Side-chain changes in a minibinder against an HPt domain

A binder at this site had to cover hydrophobic and aromatic side chains on several helices while accommodating the acidic residues beside them, whose carboxylates are costly to strip of water. The target was the histidine-containing phosphotransfer (HPt) domain-containing protein of Tindallia californiensis, and the binder was a helical miniprotein of 72 residues. All structures and effects reported here came from computational prediction, not from measurement.

Target sequence: MVMIDIERFMNEAEIDQETARELYGLFLDDLVQQKDSLEKQIRMKDVSEICRTVHSIKGIAGTYYACQLEKKAAFVERVILSRELFPADQCDALLEEIIKTIHDTKMIMER

Starting binder sequence: MSTQERIVATLRSLTPEEQRLFIRALVGVVEAYEQGSEEEQEAVYEDYLEESREYRSDEELERYFDLMSEIA

In silico complex, binder last:
């Protein structure tokens, strides 16, 4: 299972592997910051801010071809928009996927 | 500095929101160039300007887009 499709990112942006690693460093920094924000929002059960952050995570995951993270964020966003309730289990699952994606991004940067 | 090195240096000077807009425009201009579509290239530029104008001057955004176009 390919968690991050770096080859596709390189092809779509016409960049070499070294440049792609640099950009994934930017993705990593952004994703860590988003994770920290999301954790705080979950503790406060701030559904409005959670939705905004989840939407942003969906966007950056799609841009960098982190496909599983994108799918998970899209699902959480849909649950929030359809039910307007705090989706504790789905938020926990998203945090787990964010952690996995952070790990995978670090491995790409080390290759 | 190569074009790709200049792109990385530019991105490092931007906020995360600006970086996402830049990269989306980069992918868009590469795709438009491959299709040979000047109309699509202009649409990518116009969208980039509209979305990024609150962060940077039109002159800066034009320079950034010219840099993206060098990739293609």
């Amino acid at each position: 299972m390919v968690m991050i499709d770096i080859e596709r990112f390189m092809n779509e942006a016409e960049i070499d592997q070294e440049t792609a690693r640099e950009l994934y460093g930017l993705f990593l920094d952004d994703l860590v910051q988003q994770k920290d924000s999301l954790e705080k929002q979950i503790r406060m059960k701030d559904v409005s801010e959670i939705c905004r952050t989840v939407h942003s995570i969906k966007g950056i995951a799609g841009t960098y071809y982190a496909c599983q993270l994108e799918k998970k964020a899209a699902f959480v966003e849909r649950v929030i928009l359809s039910r307007e309730l705090f989706p504790a289990d789905q938020c926990d699952a998203l945090l787990e996927e964010i952690i996995k994606t952070i790990h995978d991004t670090k491995m790409i940067m080390e290759r | 500095m190569s074009t790709q090195e200049r792109i990385v240096a530019t991105l490092r000077s931007l906020t995360p929101e600006e970086q996402r807009l830049f990269i989306r425009a980069l992918v868009g201009v590469v795709e438009a160039y491959e299709q040979g579509s000047e109309e699509e290239q202009e649409a990518v530029y116009e969208d980039y300007l509209e979305e990024s104008r609150e962060y940077r001057s039109d002159e800066e955004l034009e320079r950034y887009f010219d840099l993206m176009s060098e990739i293609a």

Each design was built from and compared with the best one so far, called the reference, which was initially the starting sequence. Changes always refer to binder residues.

1. Q4H/V30I altered helices 1 and 2. Binder Q4 had lain against target I15 and T19, hydrogen bonding to T19 and the D16 backbone, while binder V30 had touched target A13 and E14. The design scored far below the reference. No reliable binding pose emerged. Histidine may have failed to reproduce the glutamine's hydrogen bonds, but its effect could not be separated from that of V30I.

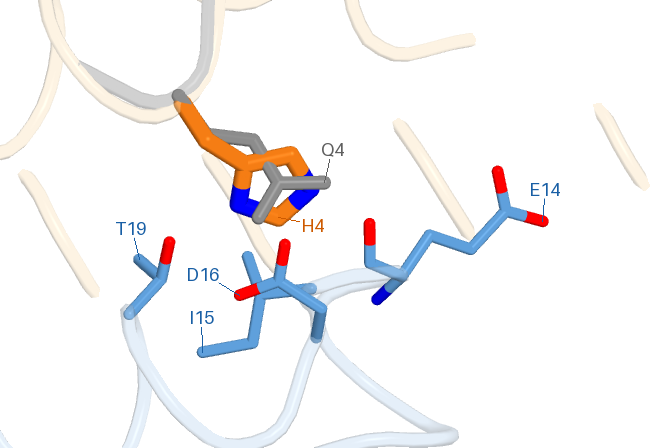
Q4H laid onto the earlier design's pose, with the old side chain in gray, the new one in orange and target E14, I15, D16 and T19 in blue. In every panel, a dashed line is a polar contact in that particular model; the text counts only contacts that most of the models share.

2. Q4D/R12Y replaced the same glutamine together with the arginine that formed a salt bridge to target E22. The calculation strongly disfavored the pair, and the binder could not be placed with confidence. Plausibly, adding a carboxylate and removing a cation made helix 1 a poor match for an acidic surface.

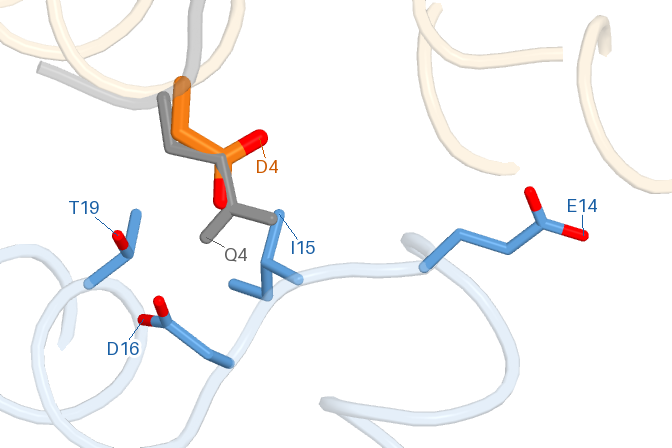
Q4D with target E14, I15, D16 and T19.

3. R24A truncated a helix 2 arginine that had no persistent contact with the target. The design scored about level with the reference and was not retained. The alanine only grazed target T63, suggesting that this position contributed little.

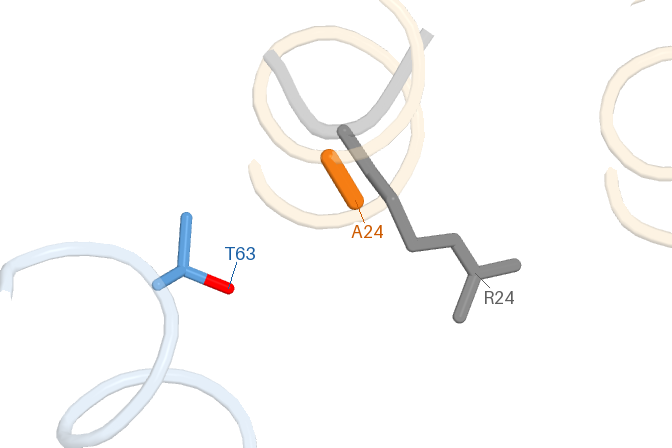
R24A with target T63.

4. E40L/Y45K changed two helix 3 residues, neither in steady contact with the target. The modelled interface improved, and this design became the reference. The new side chains also stayed off the target, although binder R20 gained a contact with target T63. An indirect effect of helix packing or a less negative net charge was possible, but the contacts gave no clear explanation.

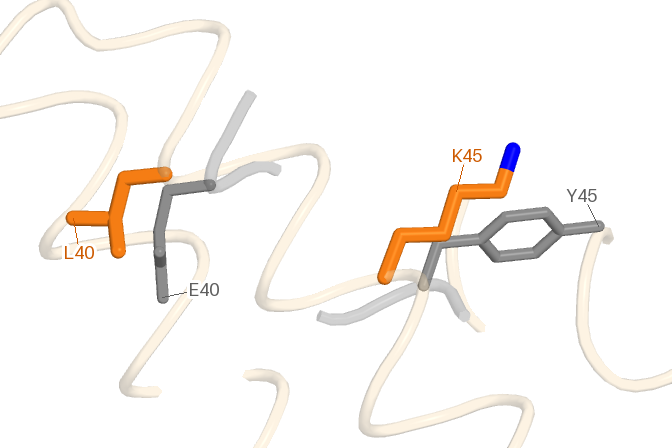
E40L/Y45K, with no target residue near enough to be drawn.

5. R12K/E34I exchanged the binder's salt-bridge partner for target E22 and a binder glutamate that sat near the like charge of target E14. The result was expected to be a weaker binder and was dropped. Binder K12 kept the salt bridge, whereas I34 made no lasting contact. Any relief of repulsion was apparently outweighed, though the contacts did not show which change was responsible.

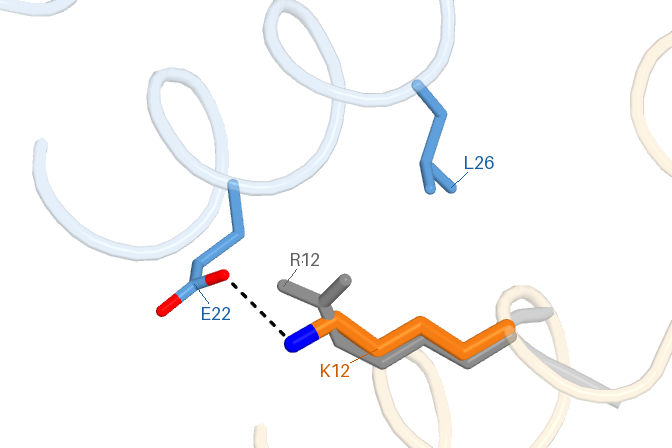
R12K with target E22 and L26.

6. E34R reversed the charge of that same binder glutamate beside target E14. The change was computed to be favorable and was carried forward. The arginine rested against target E14, formed a salt bridge with it and hydrogen bonded to the backbone of target N11. Turning repulsion into attraction, with a side chain long enough to reach the backbone, probably accounted for the gain.

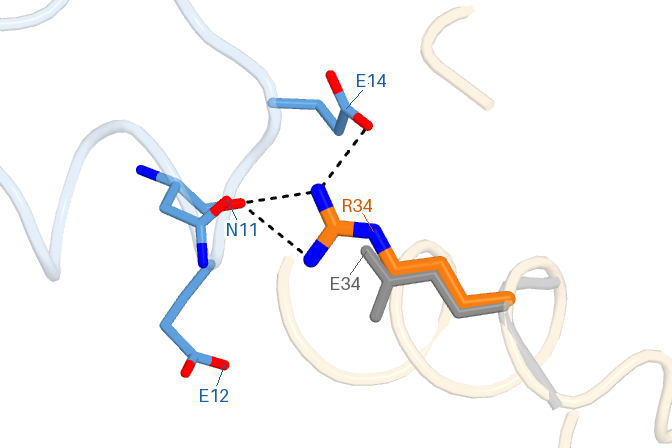
E34R with target N11, E12 and E14.

7. R12K/Q19K put lysines in place of the arginine paired with target E22 and the glutamine lying on target L26. This design fell far below the reference and yielded no dependable pose. A charge beside the target leucine may have been costly to desolvate, although R12K, also present in design 5, could have contributed.

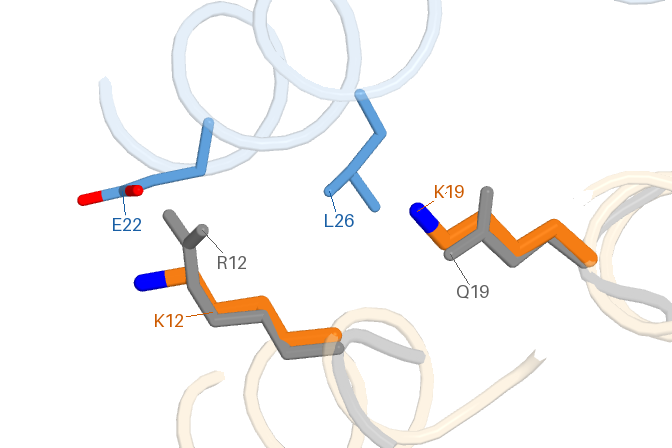
R12K/Q19K laid onto the earlier design's pose, with target E22 and L26.

8. In Q19Y/L26V, the original glutamine had touched target L26, and the binder's own L26 had covered target A13. The combination was computed to be highly unfavorable. Placement of the binder became uncertain, leaving no contacts to interpret. The ring might have crowded the interface, or the shorter valine might have left a gap.

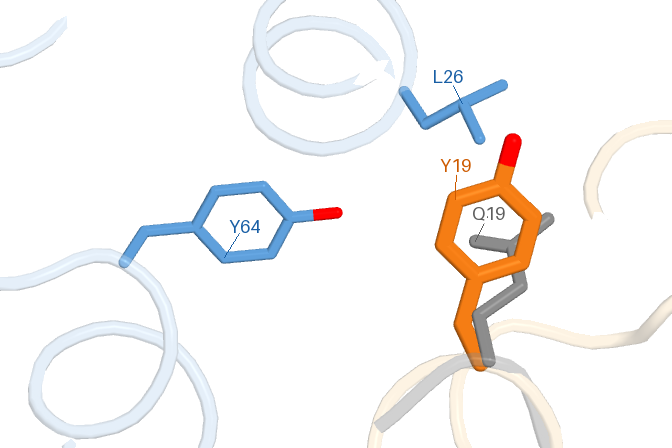
Q19Y laid onto the earlier design's pose, with target L26 and Y64.

9. R20Y/V27I changed an arginine lying along target G59, I60 and T63 and a valine touching target E12 and A13. Favored by the calculation, the design became the reference. The tyrosine kept the arginine's partners, while the isoleucine added target F9 to those of the valine. Binder L11, I23 and V30 also gained contacts with target L26, L23 and E12, respectively. Fuller hydrophobic packing was a likely cause, but neither change was tested alone.

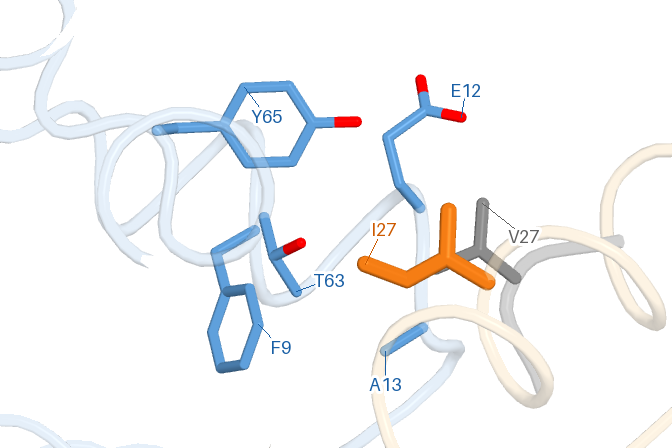
V27I with target F9, E12, A13, T63 and Y65.

10. Q4A removed the amide of a residue that now hydrogen bonded to target T19 and the backbone of E14 and D16, besides touching I15 and T19. The modelled interface deteriorated sharply. Alanine made only a glancing contact with target T19, and binder I23 lost target L23. This isolated change suggested that the glutamine anchored helix 1 to the target loop.

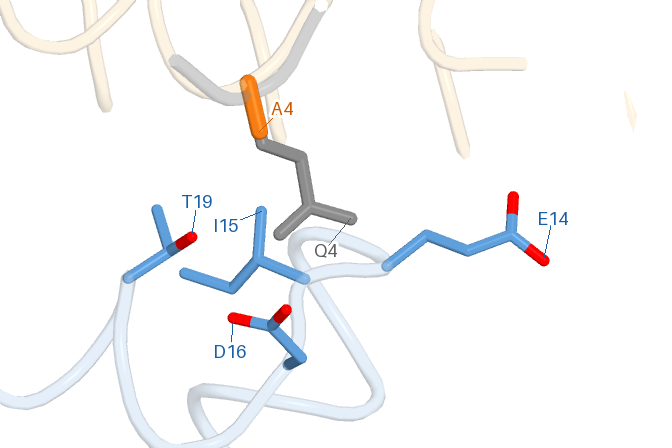
Q4A with target E14, I15, D16 and T19.

11. P16Q replaced a helix 2 proline that rested on target D30. The calculation was essentially indifferent, and the reference stood. Glutamine preserved that contact and added a hydrogen bond to target Q33, which perhaps did little more than replace bonds to water.

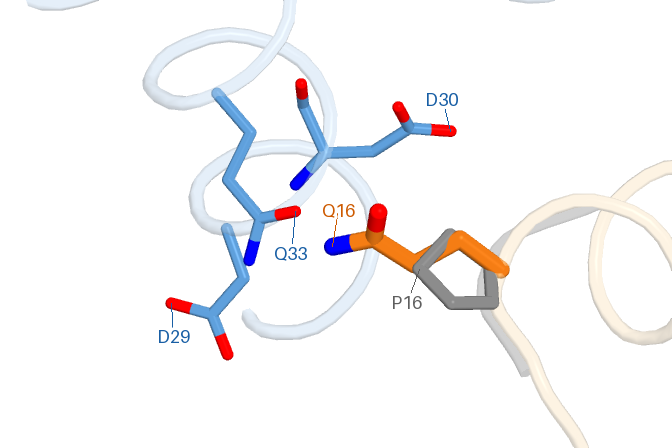
P16Q with target D29, D30 and Q33.

12. Q19W introduced an indole where the glutamine had met target L26. A much weaker binder was predicted. The tryptophan reached target L26, I60 and Y64, but binder I23, I27 and V30 lost their respective contacts with target L23, F9 and E12. The bulky ring seemingly gained local packing at the expense of the fit along the rest of helix 2.

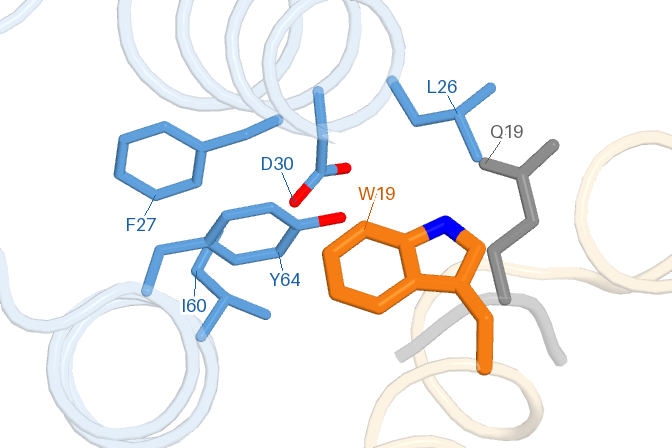
Q19W with target L26, F27, D30, I60 and Y64.

13. I23F/R34E altered the isoleucine seated among target F9, L23, T63 and Y64 and the arginine bonded to target E14 and the N11 backbone. The design was heavily disfavored, with no trustworthy model of the complex. Restoring glutamate presumably undid the gain of design 6. Phenylalanine may also have been too large for its site, though this was not isolated.

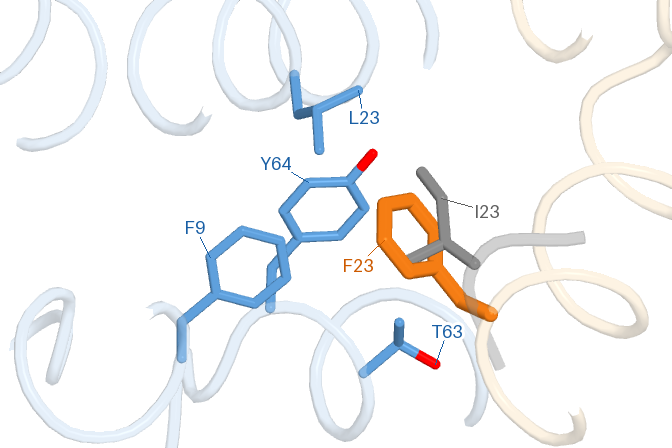
I23F with target F9, L23, T63 and Y64.

14. I23V/L26F shortened that same binder isoleucine and enlarged the leucine over target A13. It scored far below the reference. The valine kept target F9, T63 and Y64 but lost L23, and the phenylalanine touched target A13 and I15. Although binder R34 gained a salt bridge to target E12, binder I27 left target E12 and A13, and binder Q4 lost its bond to the target E14 backbone. Redistributing bulk along helix 2 probably disturbed its seating.

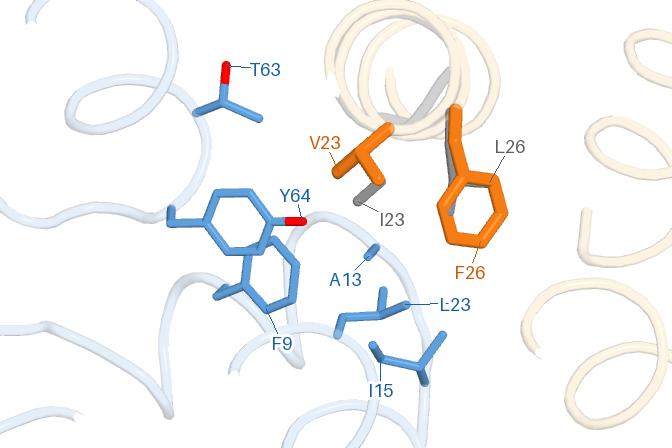
I23V/L26F with target F9, A13, I15, L23, T63 and Y64.

15. Q4Y/Q19I replaced both the glutamine bonded to the target loop and the one on target L26. The changes were computed to be strongly unfavorable. Tyrosine kept a hydrogen bond to the target E14 backbone and lay against I15 and D16, but no longer bonded to D16 or T19. Isoleucine only brushed target L26 and Y64, and the helix 2 contacts lost in design 12 disappeared again. Either position could have loosened the fit.

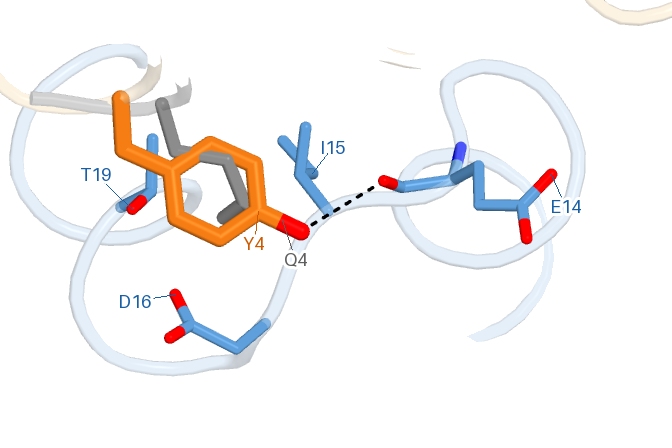
Q4Y with target E14, I15, D16 and T19.

16. R12N/I27T placed small, neutral polar residues where arginine had paired with target E22 and isoleucine had touched target F9, E12 and A13. This design was expected to be a far weaker binder. Asparagine formed no salt bridge and scarcely reached target L26, while threonine retained target E12 and A13 but not F9. Both losses plausibly mattered.

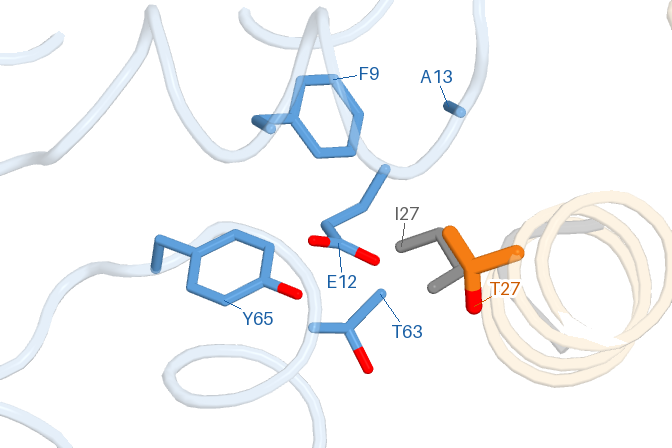
I27T with target F9, E12, A13, T63 and Y65.

17. L11Y/I27R changed the leucine against target L23 and L26 and the isoleucine against target F9, E12 and A13. The modelled interface deteriorated greatly. Tyrosine added a hydrogen bond to target Y64. Arginine gave up target F9 but reached Y65, formed a salt bridge with E12 and bonded to the T63 backbone. The pose shifted, separating binder Q19, Y20 and I23 from target L26, T63 and L23, respectively. The new polar bonds apparently did not repay the displaced packing.

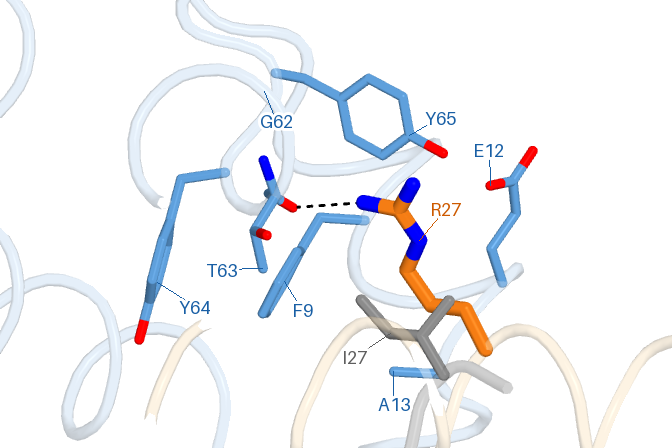
I27R with target F9, E12, A13, G62, T63, Y64 and Y65.

The best overall was design 9, which combined E40L/Y45K, E34R and R20Y/V27I. It scored far above the starting sequence, and its interface was predicted with confidence.

Final binder sequence: MSTQERIVATLRSLTPEEQYLFIRALIGVVEAYRQGSEELQEAVKEDYLEESREYRSDEELERYFDLMSEIA

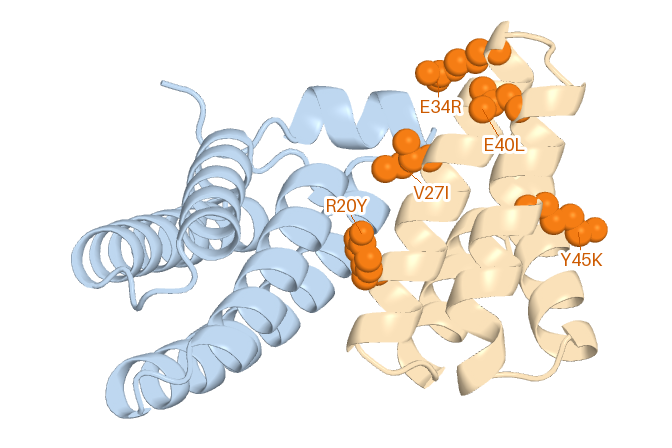
The final complex, with the target in pale blue, the binder in pale orange and side chains that differ from the start as orange spheres.

The predictions favored a closely fitted hydrophobic center with polar anchors at its edges. Single changes gave the clearest evidence for the anchors: glutamine at binder position 4, bonding to target T19 and the loop backbone, and arginine at position 34, pairing with target E14. Support for binder R12 opposite target E22 came only from paired changes, as did support for the central residues. There the preferred binder used aliphatic L11, I23, L26 and I27 to cover target F9, A13, L23, L26 and Y64, with binder Y20 over target G59, I60 and T63. Glutamine remained the preferred residue at binder position 19.

The calculations argued against truncating binder Q4, placing an acid opposite target E14 or putting a bulky ring at binder position 19. Designs that resized binder I23 or L26, or made position 27 polar, were also disfavored. Added contacts brought no predicted benefit when they cost the existing packing along helix 2.